# Mutating a minibinder against an archaeal acyl dehydratase

The target is an acyl dehydratase from Archaea.

Target sequence: MSVVEVGDTAMIETELTQEDIETFAALSGDSNPLHLDEEYAATTRFDGRIAHGILTASVISAAMTELPGSAIYLRQDLRFENPVYPGDIVRGEVEVVSREGEDRFRVDTKAFIIEDDERTTRVINGEGEILSIADDIS

Starting binder sequence: SMSPEEQEALFRKIKSRAEALGIELSPEAQSVMRQAIRVLNEYPDARPEEFRGEAGQEAWIFMHLFPPVRKDWERRRAAAQ

Co-folded model of the target and the binder:
């Protein structure tokens, strides 16, 4: 039986560093110079290296770990609205918006740049369906 | 769809790549990875459309895996100081 409820929310703020970007590239195999090569990235419209969009989405995944139980996507739809630069503070936000089955829930998922403890730029606007699994510890 | 043997091969591939980078996966991270692989096999639409090819499979798994890996990594660095 699921432990999350409709209306549950969670958030995590984290700094996404160039080290995080390099580690993600090595683990995922996505070594696109846009993320890794400052001189190359400076020639693009971003004028510098940016995080992988899906690495930024991992901040939302981190926020989901703050919900009761464990969660993993069964369906995911993301819009990458603005870039994230090395050193940006990113807040991932998740809200459980409806129940879709016994252990399946629809979630609203967003990520923002944080400046001076306030949301400024939305970098991800998304939604998905998650499987919510009760923790084994209890 | 992947057989149990193919799922285990994918698990070992990803774990081996992490180990080659000096990252030892915690039991928590391994559990997350096994769940992601099972869902990937059972729910073909779990990935965003741009990540549904073979190349995006590992990136999607690492999206879920990265939070526990990063937590373990930060913990180990703090202990080494």

All structures and binding outcomes here are computed predictions, with no experimental measurement behind them.

## Round 1: R70E

Binder R70, in helix 3, becomes glutamate. The arginine forms a salt bridge with target D20 and hydrogen bonds to T14 and the backbone of E15. Predicted affinity falls sharply. The variant cannot be placed reliably on the target, probably because glutamate donates no hydrogen bonds and brings a negative charge toward D20.

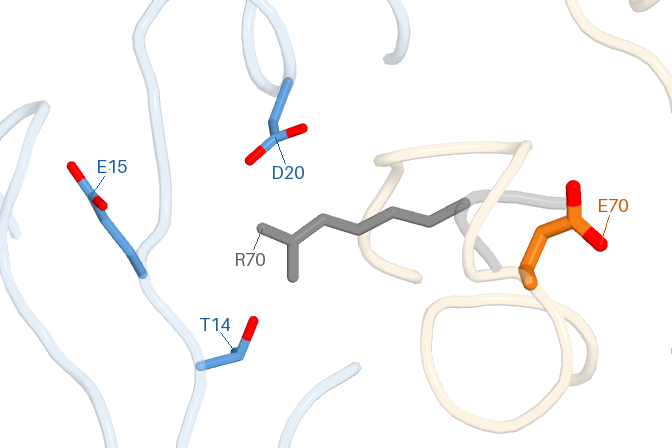
R70E beside target T14, E15 and D20, with the old side chain in gray, the new one in orange and target residues in blue. Only one of the repeated predictions is pictured each time, with dashes for its possible hydrogen bonds; the description keeps to bonds found in a majority of the models.

## Round 2: F66I

Isoleucine replaces binder F66, whose ring extends from helix 3 to target D20, T23, F24 and L55. The mutation is expected to reduce affinity. Its new contacts are uncertain, but a shorter, β-branched side chain plausibly covers this patch less well than a flat ring.

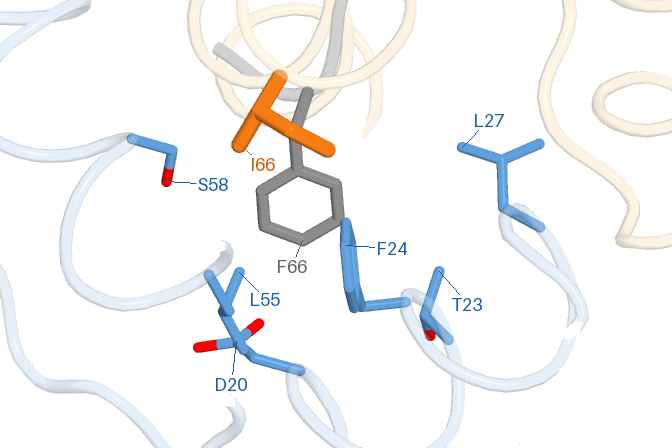
F66I among target D20, T23, F24, L27, L55 and S58.

## Round 3: W60H

Binder W60, in helix 3, donates a hydrogen bond to target Q76 and is changed to histidine. The variant comes out far behind in the prediction, with no dependable binding arrangement. Histidine can also donate a hydrogen bond, so the reach and broad surface of tryptophan may be what matter.

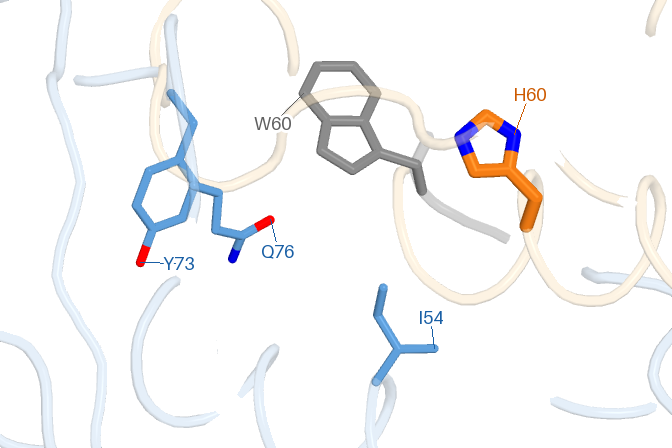
W60H, overlaid on the earlier design's pose, with target I54, Y73 and Q76.

## Round 4: M63G

Glycine replaces binder M63, a helix 3 residue lying against target I54, A57, S58, Y73 and Q76. This is predicted to destabilize the complex, and the starting sequence remains the best design so far. No clear pose emerges. Removing the side chain probably leaves a gap, and glycine may also loosen the helix.

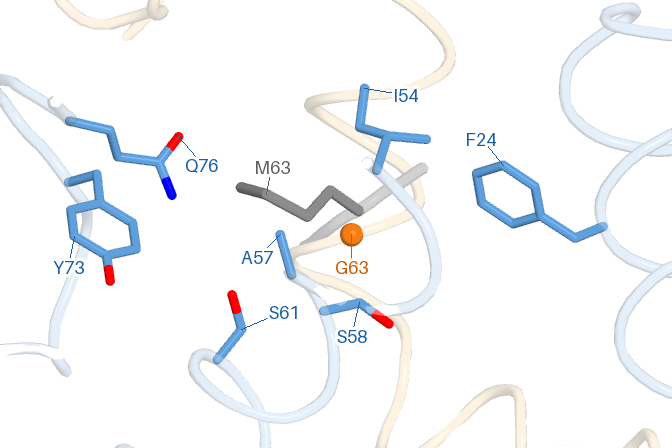
M63G with target F24, I54, A57, S58, S61, Y73 and Q76.

## Round 5: I23S

Binder I23, a loop residue touching target L27, becomes serine. Predicted affinity rises substantially, and I23S is carried forward.

The serine makes no lasting target contact. Elsewhere, binder R17 gains a hydrogen bond to the backbone of target S28, and binder A46 trades its packing against target L74 for Y73. Binder V39 loses target L74, and binder M63 loses target Y73. The benefit seems indirect: a small polar residue may suit the loop and let the binder settle differently.

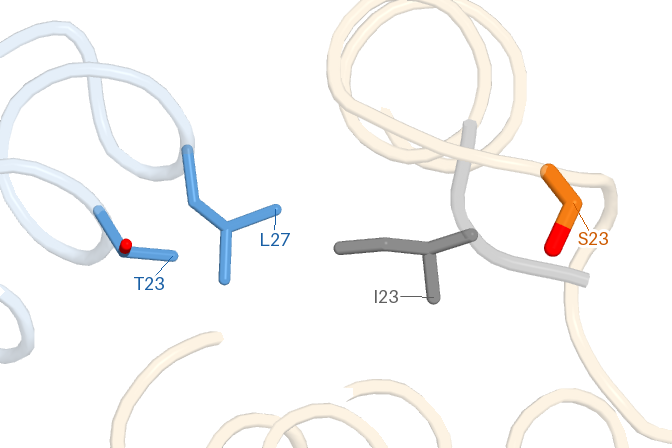
Binder I23S near target T23 and L27.

## Round 6: L21N

Binder L21, in helix 1, rests against target A26 and L27 and is replaced by asparagine. The mutation is expected to hurt badly relative to the I23S design. The binder's placement becomes uncertain. A polar amide is probably a poor partner for these two nonpolar side chains, which cannot replace its hydrogen bonds to water.

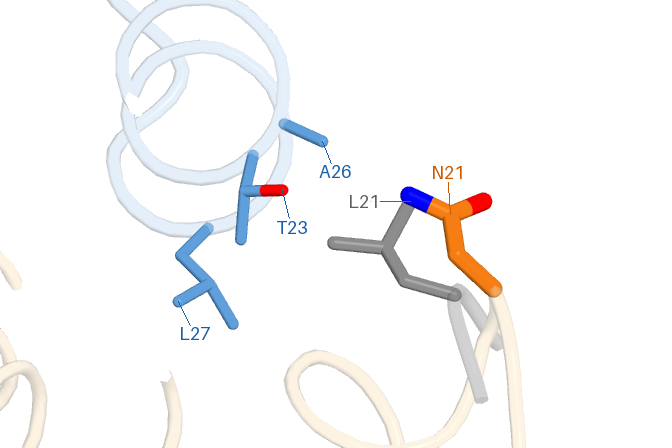
L21N beside target T23, A26 and L27.

## Round 7: R70N

Asparagine replaces binder R70, the helix 3 partner of target T14, E15 and D20 in the starting complex. Predicted affinity falls steeply, and the model gives no trustworthy pose. Since a neutral residue is costly as well as an acidic one, the site likely needs the positive charge or length of arginine.

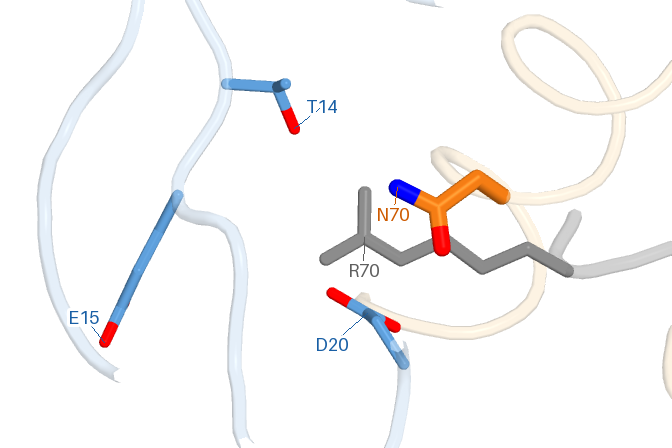
R70N with target T14, E15 and D20.

## Round 8: R17Y

Binder R17, in helix 1, contacts target L27 and hydrogen bonds to the backbone of S28. Changing it to tyrosine is predicted to destabilize the complex severely. The new contacts cannot be assigned, but a rigid ring probably cannot follow the path that flexible arginine takes to the target backbone.

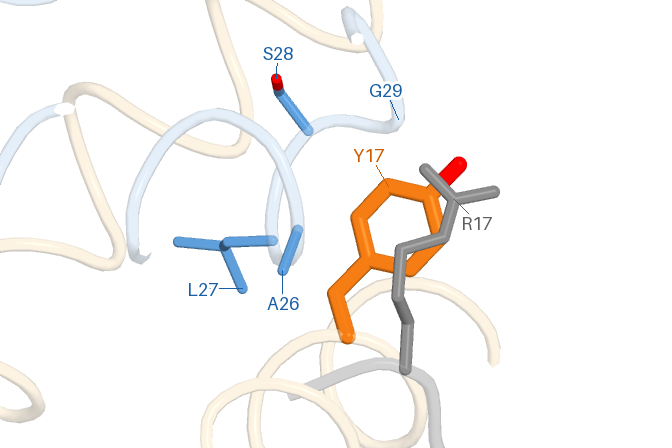
R17Y, overlaid on the earlier design's pose, with target A26, L27, S28 and G29.

## Round 9: W73R

Arginine replaces binder W73, which lies in helix 3 against target T23. The variant comes out far ahead in the prediction, making I23S + W73R the best design so far.

R73 forms salt bridges with target E19 and D20 and a hydrogen bond to T23. Matching this acidic patch with a positive charge is the likeliest source of the gain. Packing also shifts: binder F51, A59 and W60 gain target L78, I54 and R75, respectively, while binder V39, A46 and M63 lose target I72, Y73 and S58.

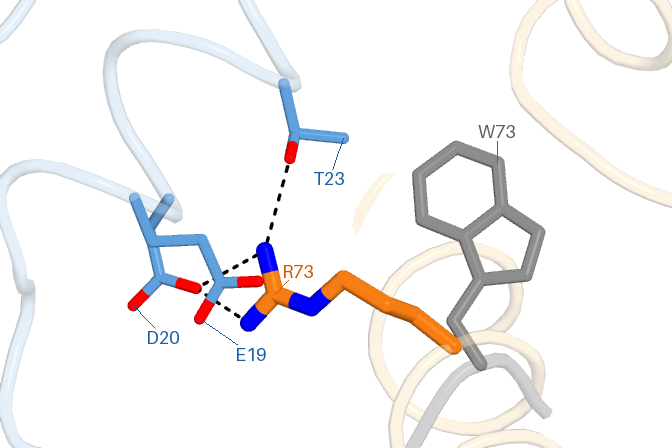
W73R beside target E19, D20 and T23.

## Round 10: R17K

Binder R17 now touches target L27 and hydrogen bonds to the backbones of both L27 and S28. Lysine in its place is expected to reduce affinity greatly.

K17 only grazes target L27 and makes neither hydrogen bond, and packing shifts elsewhere. Because lysine keeps the positive charge, this position seems to depend on the guanidinium group of arginine, which can donate to neighboring backbone carbonyls at once.

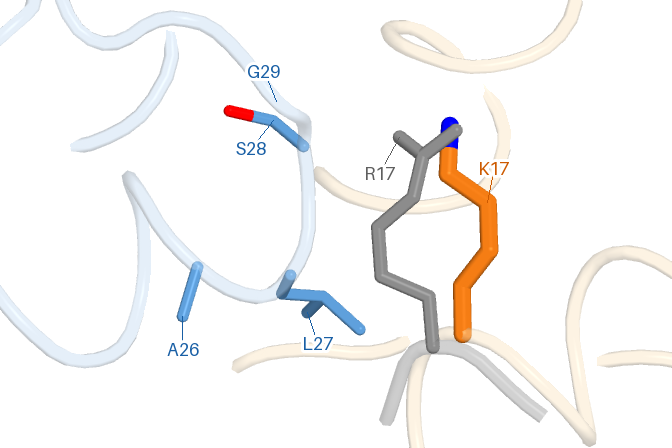
R17K with target A26, L27, S28 and G29.

## Round 11: R77M

Methionine replaces binder R77, which forms a salt bridge from helix 3 to target E19. Predicted affinity falls by a wide margin. M77 merely brushes E19, which suggests that a long side chain is of little use here without the charge.

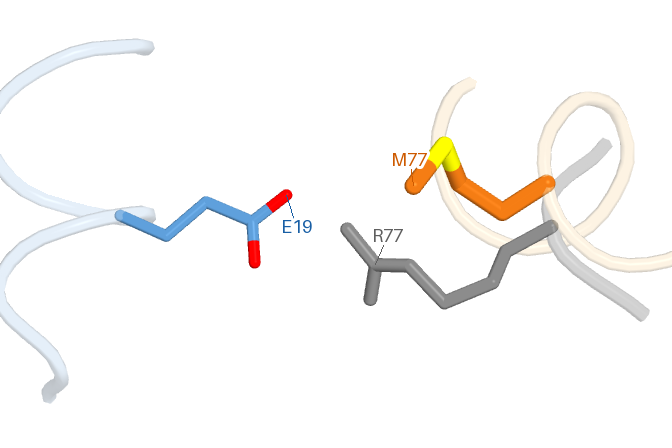
R77M beside target E19.

## Round 12: W60E

Binder W60, now lying against target Y73, L74 and R75, becomes glutamate. This is expected to hurt greatly, and no reliable complex is modelled. Any attraction to target R75 apparently fails to repay the loss of the large ring, in keeping with the histidine result.

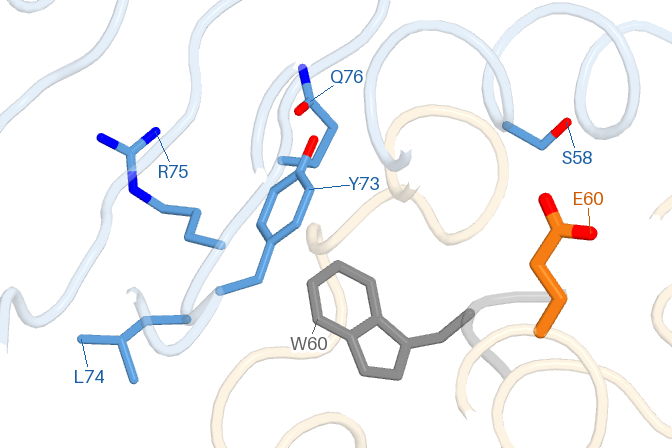
W60E, overlaid on the earlier design's pose, with target S58, Y73, L74, R75 and Q76.

## Round 13: F66L

Leucine replaces binder F66, which still contacts target D20, T23, F24 and L55. The variant comes out far behind in the prediction, and its position on the target is unresolved. Leucine is hydrophobic and suits a helix better than isoleucine, so the shared problem is probably the missing size and shape of the phenyl ring.

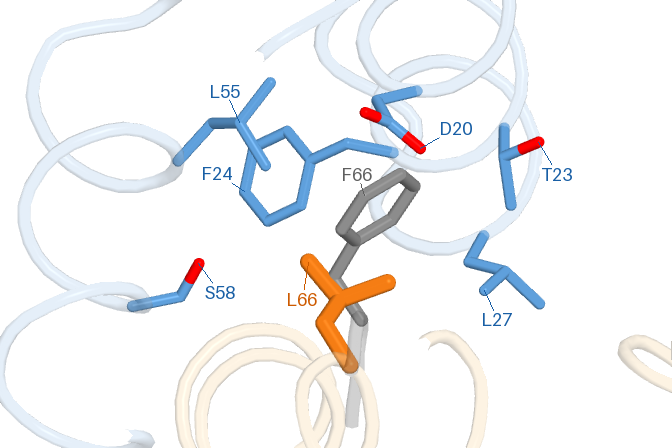
F66L among target D20, T23, F24, L27, L55 and S58.

## Round 14: P67I

Binder P67, in helix 3, sits against target S58 and A62 and is changed to isoleucine. The mutation is predicted to destabilize the complex strongly.

I67 keeps only target A62. Binder Y43 and A46 gain contacts along the target strand carrying I72, Y73 and Q76, but binder R17 loses its hydrogen bond to target S28, and binder F51 and A59 lose target L78 and I54. Compact proline may shape the helix in a way that seats the whole binder.

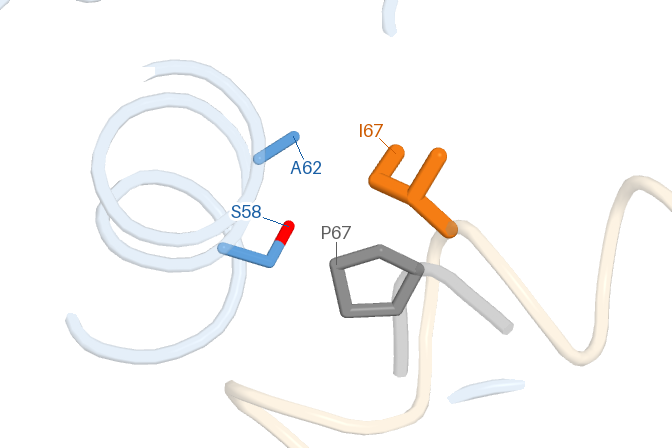
P67I beside target S58 and A62.

## Round 15: F62A

Alanine replaces binder F62, a helix 3 residue touching target F24, L27 and S28. The change is expected to enhance affinity, and it joins I23S + W73R in the best design so far.

The alanine reaches the same target residues. Binder R17, M63 and F66 gain target A26, S58 and L27, respectively, while binder A59, W60 and M63 lose target I54, R75 and Q76. The ring may be bulkier than this spot needs, so that a methyl group lets its neighbors fit more closely.

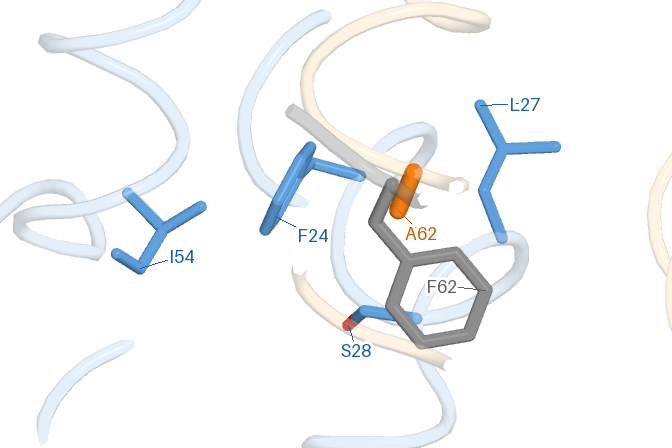
F62A with target F24, L27, S28 and I54.

## Round 16: F66Y

Binder F66, now surrounded by target D20, T23, F24, L27, L55 and S58, becomes tyrosine. Predicted affinity falls sharply, so phenylalanine stays.

Y66 adds a hydrogen bond to target D20 but loses L27 and S58, and binder R17 loses target A26. The new bond probably does not offset the cost of fitting a hydroxyl into a snug site and stripping away its water.

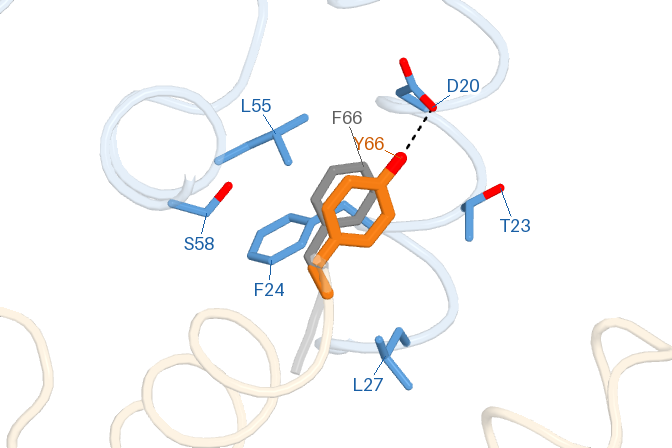
F66Y among target D20, T23, F24, L27, L55 and S58.

## I23S + W73R + F62A

The best design of the series carries I23S + W73R + F62A. It comes out far ahead of the start in the prediction, with a confidently modelled interface.

Final binder sequence: SMSPEEQEALFRKIKSRAEALGSELSPEAQSVMRQAIRVLNEYPDARPEEFRGEAGQEAWIAMHLFPPVRKDRERRRAAAQ

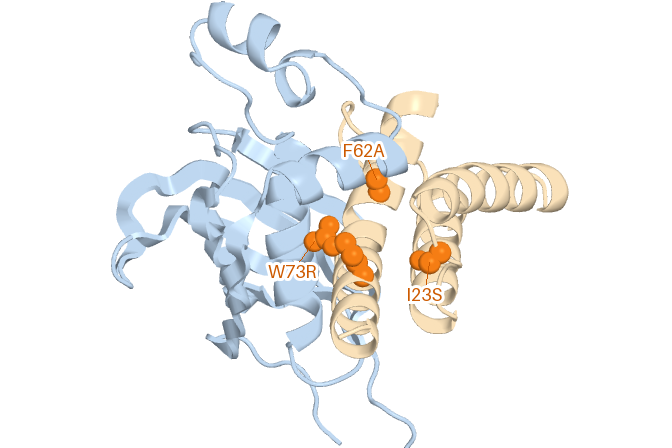
The whole final complex, with the target in pale blue, the binder in pale orange and the side chains changed by I23S + W73R + F62A as orange spheres.

## What this target wants from a binder

The predictions favor an interface carried mainly by binder helix 3. Its nonpolar center has phenylalanine at 66 against target F24, L27 and L55, methionine at 63 against target I54 and A57, and tryptophan at 60 against target Y73. Compact residues are preferred beside them, alanine at binder position 62 and proline at 67.

Farther along, binder arginines at 70, 73 and 77 match the acidic target pair E19 and D20. In helix 1, the predictions favor arginine at 17 for hydrogen bonds to the target backbone and leucine at 21 against target A26. Binder loop position 23 does better with serine than isoleucine, even without a target contact.

The predictions argue against removing positive charge opposite the acidic patch, shrinking binder residues 60, 63 or 66, or adding polar groups at 21 or 66. Even substitutions that look conservative, such as R17K and F66Y, carry large predicted costs.